Designing a nanobody against a SnoaL-like protein

The target is a SnoaL-like domain-containing protein from Cutaneotrichosporon, possibly just one domain of it. Its site spans helices, strands and loops, mixing nonpolar and charged side chains.

Target sequence: MTNHNVSNINGDISPKISSLVQRLYSASDVGPAGHQHYVDLYAPDATLVMGPATFHGHDGILGWRQKGWEAVAGRTHICQGVFAGKNPNEVMMHGTVAYDMKDGTRKEGIEWAARLLTDGGDEPKIKFYQVFITQK

Starting nanobody: EVQLVESGGGLVQPGGSLRLSCAASGFTSSSYDMAWFRQAPGKEREFVAESILGFLTNYGASVVGRFTMSRDDSKNTVYLQMNSLRAEDTAVYYCAADKFTKKKGKYDYWGQGTLVTVSS

Computed backbone of the complex, before any changes:
Amino acid sequence: MTNHNVSNINGDISPKISSLVQRLYSASDVGPAGHQHYVDLYAPDATLVMGPATFHGHDGILGWRQKGWEAVAGRTHICQGVFAGKNPNEVMMHGTVAYDMKDGTRKEGIEWAARLLTDGGDEPKIKFYQVFITQK
Amino acid sequence: EVQLVESGGGLVQPGGSLRLSCAASGFTSSSYDMAWFRQAPGKEREFVAESILGFLTNYGASVVGRFTMSRDDSKNTVYLQMNSLRAEDTAVYYCAADKFTKKKGKYDYWGQGTLVTVSS
């Protein structure tokens, strides 16, 4: 099943990396029951950078998931473009995200851009994922 | 050493506004979740607002829609804009901080507090 919230895939991007990107944004929007599934997309020594914060390894990424979902009731990513990077294992993305907060407020139209590096192999994992995202 | 210093408290009439500041030192606030709590006399400390992961804000039910939290990481400072104040908002307001990478959302660092009195 293709994630319909990921569109506009450009350049020489392997089907396996394209699938990984689609799975990343699908998993991103699943709540606490999906934390381990989300973390499993990453290599054990991966780095996640979310705005000003950096998280290392599966333990760090799990911590980010747990802490971030304490205040969040729902998340909806729309990945509006995926572009081939300098190397076969590098892609750049951009899109929007909306948050339904547990306090009853909704934050939408939040723009982000990202750089993703994968490891090599038949089942690529995320080695580095950096998201440029700011509050207005 | 991490320090948090609140300011901006005072006496205000119901319906009025105040802006609280919390100046941080000993750490770069951009790497920390920041929060406001309050404690009225004889009551337990109550969550007011938090700014987590650098960009998400969350509010307590009693203040949502009236209070706005913001942060200025270039000044290592967070703010709480309090509008439409009510007598029940009278409390000592505390700033709190916790590292982004910490797994649990409990706050390790606390300021001394600033008193807000809402009275006609």

Every structure and outcome here is computed, and none rests on measurement. Numbering is sequential along each chain. All edits are to the binder, in its loops CDR1, CDR2 and CDR3, and each mutant is built on and compared with the running best, initially the starting nanobody.

1. What does T57R/Y59W do in CDR2? Result: It is predicted to weaken binding. Binder Thr57 hydrogen-bonds to target Lys107, and binder Tyr59 makes a backbone hydrogen bond with target Asp103. Arginine might repel the lysine, but the mutant cannot be placed reliably.

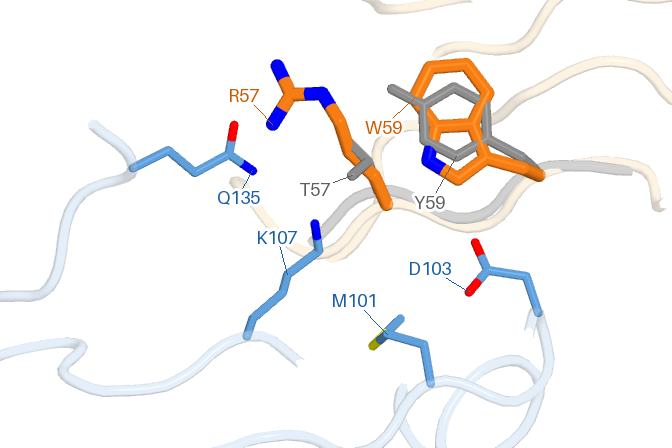
T57R/Y59W, overlaid on the earlier pose, with old side chains gray, new ones orange, and target Met101, Asp103 and Lys107 blue. Each close-up shows one of several predicted models, with close polar atoms joined by dashes; the discussion ignores those that don't recur across predictions.

2. How does CDR2 take L53Y/L56F/T57I/Y59W? Result: A weaker binder is expected. Binder Leu53 lies against target Trp64, and binder Leu56 against target Tyr99 and Met101. The bulkier replacements may crowd these surfaces, though the new pose is uncertain.

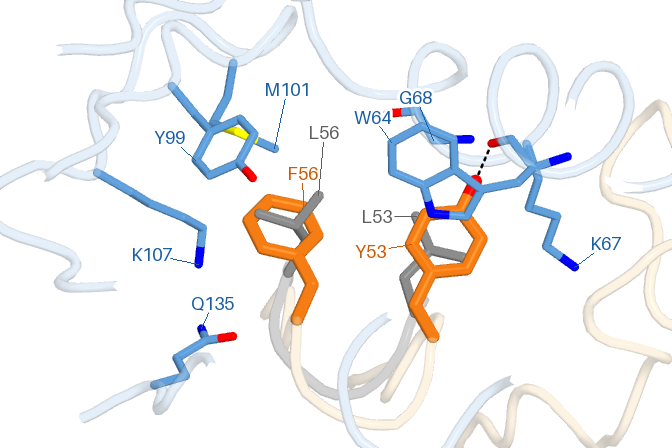
L53Y/L56F with target Trp64, Tyr99 and Met101.

3. What about G54R/F55M/L56F/K99R, across CDR2 and CDR3? Result: The set is predicted to weaken binding. It removes the binder's Phe55 ring from target Tyr99, Ile133 and Gln135, and replaces a flexible glycine near target Pro52. Without a dependable pose, the cause stays open.

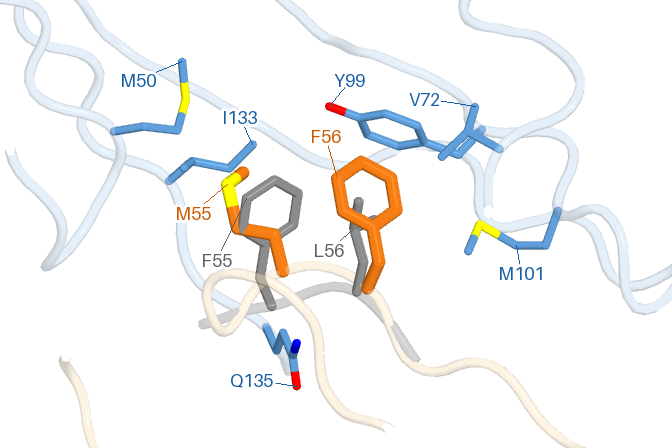
F55M/L56F, overlaid on the earlier pose, with target Tyr99, Met101 and Ile133.

4. How does D33E/T101A fare, in CDR1 and CDR3? Result: This is expected to be a weaker binder. Binder Asp33 forms a salt bridge with target Lys67, and binder Thr101 rests on target Phe55. Glutamate keeps the charge but changes its reach, while alanine offers less surface. Either could matter; the pose is unresolved.

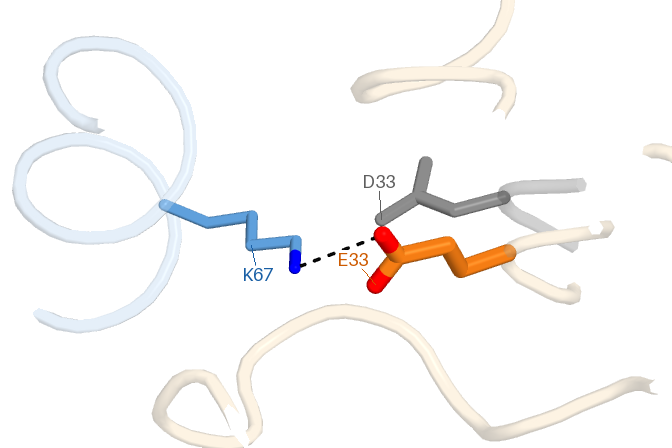
D33E with target Lys67.

5. What follows from L53F/F100M, in CDR2 and CDR3? Result: The pair is predicted to strengthen binding greatly and becomes the running best. Binder Phe53 extends leucine's contact with target Trp64 to target Phe55, Lys67 and Gly68. Binder Met100 leaves target Phe55, keeps target Pro52 and Ala53, and gains a backbone hydrogen bond with target Lys67, as does binder Lys102. Better packing plausibly outweighs the loss of binder Asp98's salt bridge to that lysine.

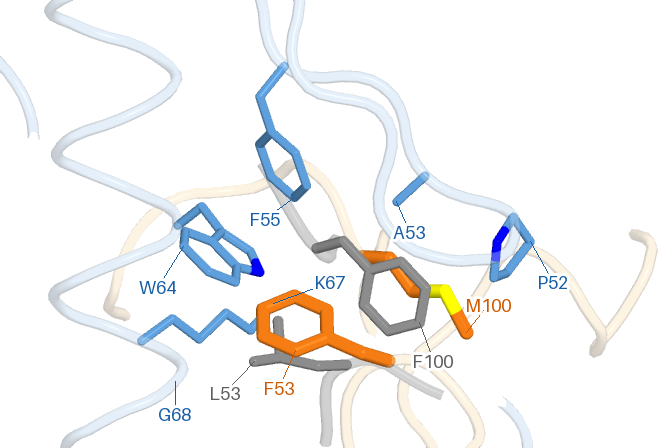
L53F/F100M with target Pro52, Phe55, Trp64 and Lys67.

6. What happens with S30G/M100F/T101R/K103R, in CDR1 and CDR3? Result: A much weaker binder is expected, with no reliable pose. The edits undo binder Met100, put a charge beside target Phe55, and replace binder Lys103, which now pairs with target Asp59. Their effects cannot be separated.

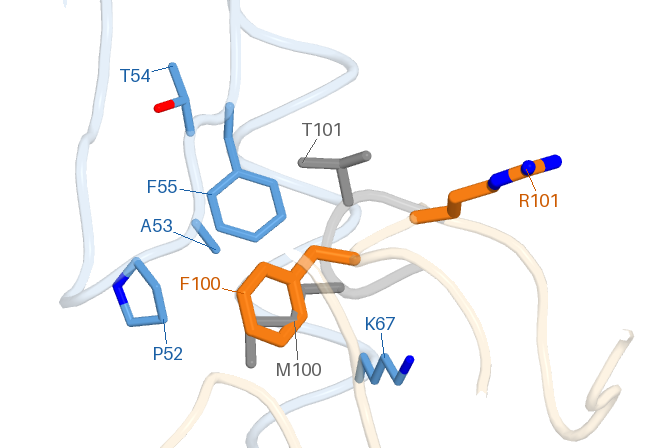
M100F/T101R with target Pro52, Ala53 and Phe55.

7. And T101R/K104Y, both in CDR3? Result: These are predicted to weaken binding sharply, leaving the pose uncertain. Binder Lys104 lies against target Glu70, and tyrosine removes its complementary charge. Arginine may also suit target Phe55 less well than the binder's compact Thr101, but it is never tested alone.

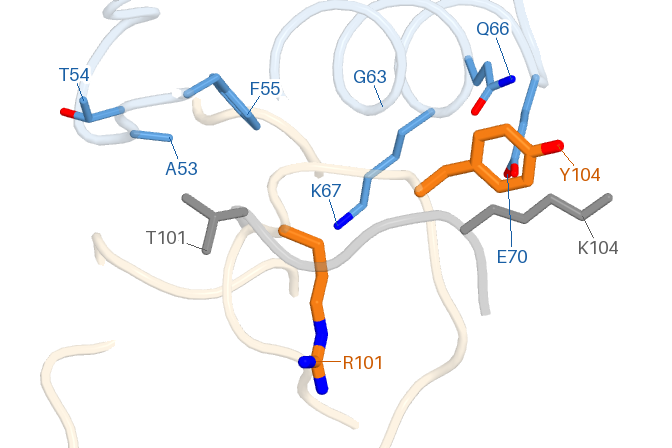
T101R/K104Y, overlaid on the earlier pose, with target Phe55 and Glu70.

8. What does F53L/F55D do in CDR2? Result: The mutant is expected to be a far weaker binder. The binder loses its rings against target Trp64 and Tyr99, and aspartate brings charge to a largely nonpolar patch. That seems costly, although no trustworthy pose confirms it.

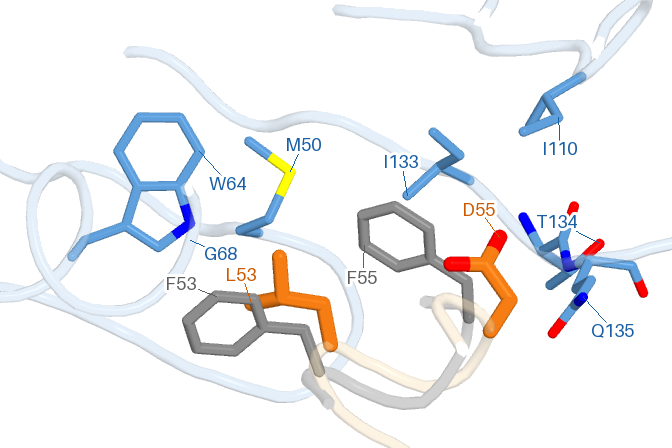
F53L/F55D, overlaid on the earlier pose, with target Trp64 and Ile133.

9. How does the same loop respond to L56W/T57H? Result: The edits are predicted to weaken binding greatly. Binder Leu56 nestles against target Tyr99 and Met101, while binder Thr57 now only grazes the target. The pose is unclear, but every mutant with a ring at 56 fares worse, suggesting limited room.

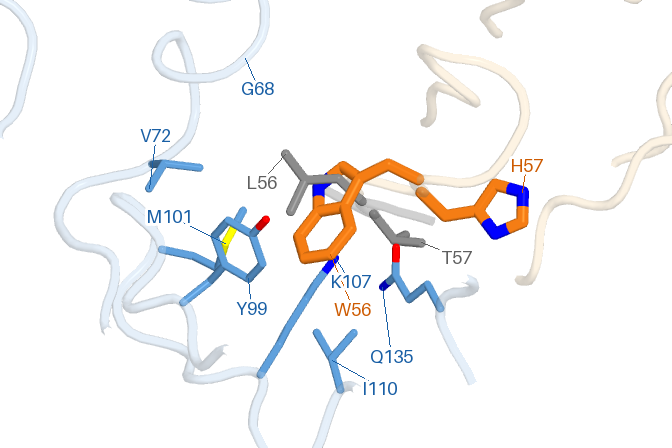
L56W/T57H with target Tyr99, Met101 and Lys107.

10. What of F53T/Y59N, also in CDR2? Result: A much weaker binder is expected, without a settled pose. Small, polar threonine probably cannot cover target Phe55 and Trp64 as binder Phe53 does. The replacement of binder Tyr59, beside target Asp103, may also contribute.

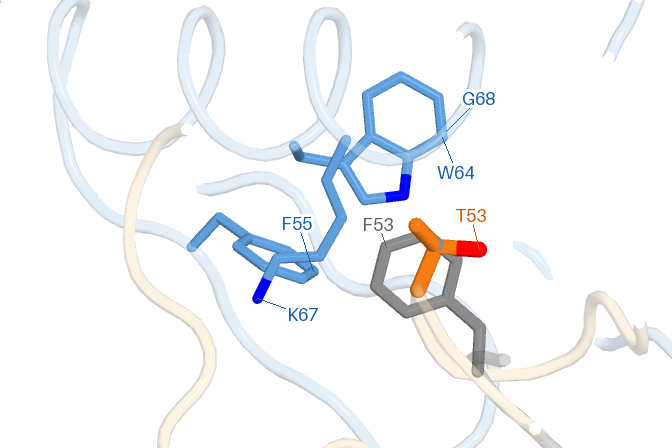
F53T with target Phe55, Trp64 and Lys67.

11. Where does S30R/N58H lead, in CDR1 and CDR2? Result: It is predicted to strengthen binding and is carried forward. Binder Arg30 settles against target Pro52, which serine only brushed, and binder His58 keeps asparagine's contact with target Ala71. The added surface may help, even though binder Glu50 comes close to the like-charged target Glu70.

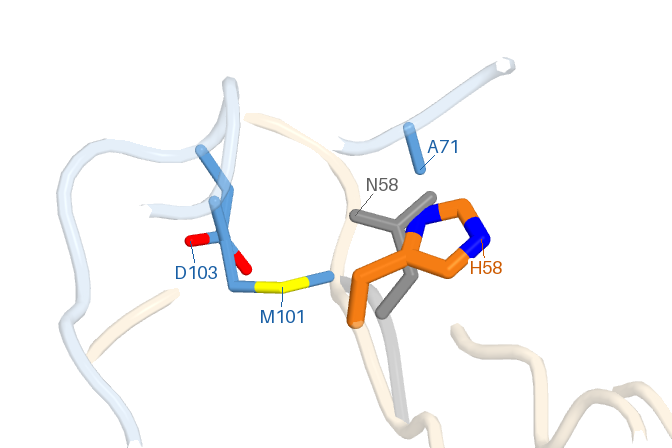
N58H with target Ala71, Met101 and Asp103.

12. What does S29I/S31T/Y59Q/K102S do across all three loops? Result: This is expected to be a stronger binder, and it becomes the running best. Binder Thr31 sits more fully on target Pro52, binder Gln59 keeps the backbone bond with target Asp103, and binder Ile29 makes no lasting contact. Binder Ser102 drops the bond to target Lys67, but binder Asp98 regains its salt bridge there. The glutamates separate, while binder Phe55 leaves target Gln135 and binder Lys104 loses a salt bridge with target Glu70. No single edit can take the credit.

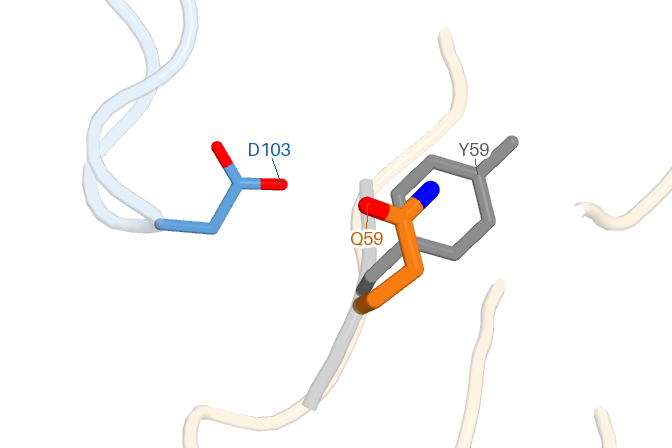
Y59Q with target Asp103.

13. How does Q59Y/D98Q/K99Q/M100V compare, in CDR2 and CDR3? Result: It is predicted to weaken binding. Binder Gln98 and Gln99 lose the salt bridge and backbone bond with target Lys67, though binder Val100 gains a backbone bond there. Binder Tyr59 still holds target Asp103. Both the shorter valine and binder Thr31 lose target Pro52, which may explain some of the decline.

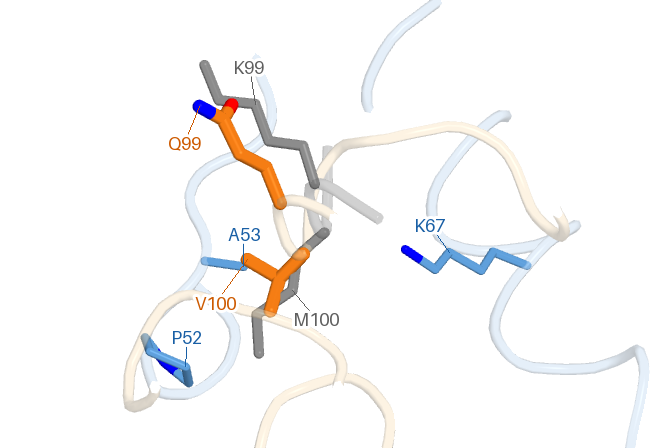
K99Q/M100V with target Pro52, Ala53 and Lys67.

14. What comes of D33T/T57D, in CDR1 and CDR2? Result: A far weaker binder is expected. Binder Thr33 loses the salt bridge to target Lys67, and binder Asp57 only skims target Lys107 despite their opposite charges. Binder Phe53 shifts from target Lys67 and Gly68 toward Pro52 and Ala53, and binder Gln59 releases target Asp103. Asp33 may therefore help position the binder, though neither edit is isolated.

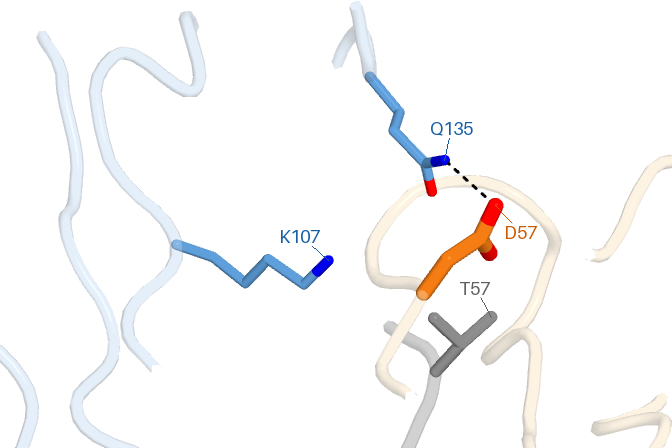
T57D with target Lys107 and Gln135.

15. What about F55L/K103L, in CDR2 and CDR3? Result: The pair is predicted to weaken binding. Binder Leu55 keeps target Ile133 but loses target Tyr99. New contacts, of binder Leu103 with target Gly63 and binder His58 with target Asp103, apparently do not make up for the missing ring.

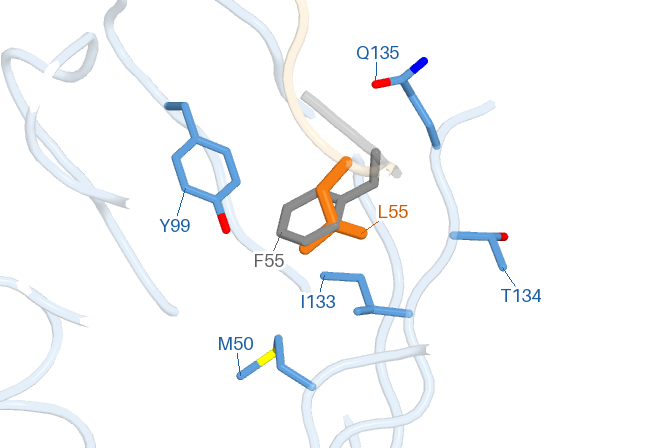
F55L with target Tyr99 and Ile133.

16. What does D98I/K99A do in CDR3? Result: Binding is predicted to stay about the same, and the running best stands. Binder Ile98 gives up the salt bridge with target Lys67, while binder Ala99 keeps the backbone bond, which needs no long side chain. This salt bridge thus seems dispensable.

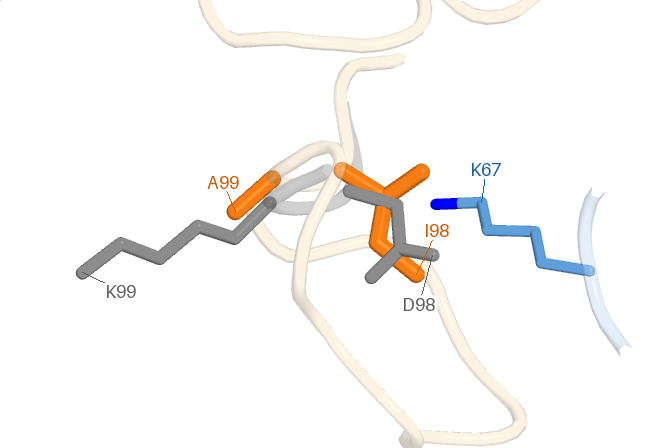
D98I/K99A with target Lys67.

17. How does T31R/H58M fare, in CDR1 and CDR2? Result: It is expected to be a weaker binder. Binder Arg31 stays on target Pro52 and adds a hydrogen bond to its backbone. Binder Met58 keeps target Ala71 but trades target Met101 for target Lys102 and Asp103. These contacts do not clearly explain the decline.

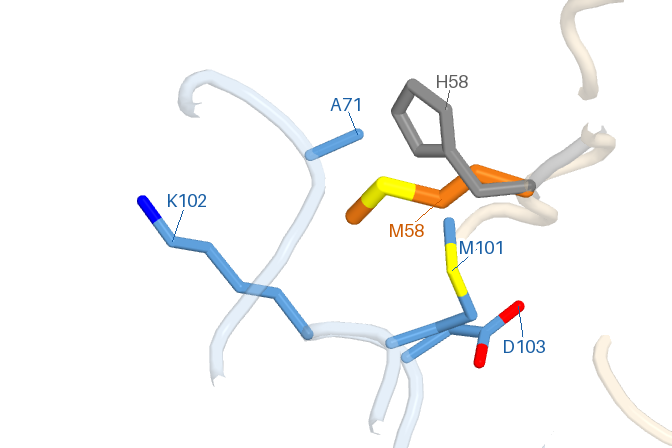
H58M with target Ala71, Met101 and Asp103.

18. What happens with F53W/G105D, in CDR2 and CDR3? Result: The edits are predicted to weaken binding. Binder Trp53 keeps target Trp64 and Gly68 but loses target Phe55 and Lys67, so the larger ring may fit less well. Binder Asp105 loses glycine's faint contact with target Lys67.

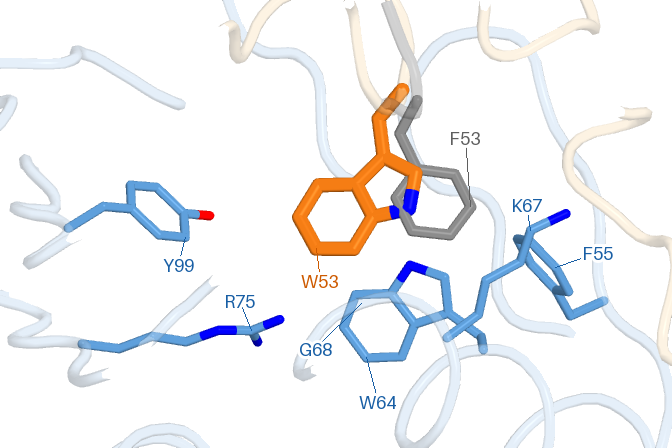
F53W with target Phe55, Trp64, Lys67 and Gly68.

The best design overall is mutant 12, carrying S29I/S30R/S31T/L53F/N58H/Y59Q/F100M/K102S. It is expected to be a much stronger binder than the start, with moderate confidence in its modelled interface.

Final nanobody: EVQLVESGGGLVQPGGSLRLSCAASGFTIRTYDMAWFRQAPGKEREFVAESIFGFLTHQGASVVGRFTMSRDDSKNTVYLQMNSLRAEDTAVYYCAADKMTSKKGKYDYWGQGTLVTVSS

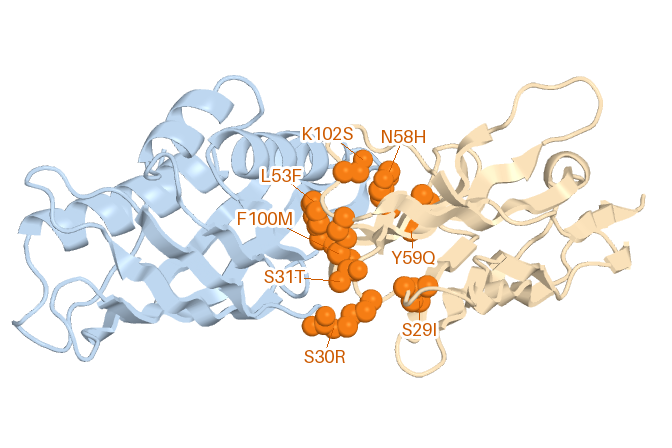
The final complex, with the target pale blue, the binder pale orange and the changed side chains as orange spheres.

What does this target want? Because edits always come in groups, the preferences are inferred. The predictions favor a nonpolar CDR2 core: binder Phe53 against target Phe55 and Trp64, binder Phe55 against target Tyr99 and Ile133, and binder Leu56 against target Tyr99 and Met101. They favor covering target Pro52 with binder Arg30, Thr31 and flexible Met100, and keeping compact binder Thr101 on target Phe55.

Target Lys67 appears best served by a short acid at binder position 33 and a backbone bond from 99, with the acid at 98 optional. Binder His58 suits target Ala71 and Met101, while both glutamine and tyrosine at binder position 59 keep the backbone bond with target Asp103. The predictions discourage replacing either CDR2 phenylalanine, enlarging binder Leu56, changing binder Asp33 or Thr57, and putting arginine at binder position 101.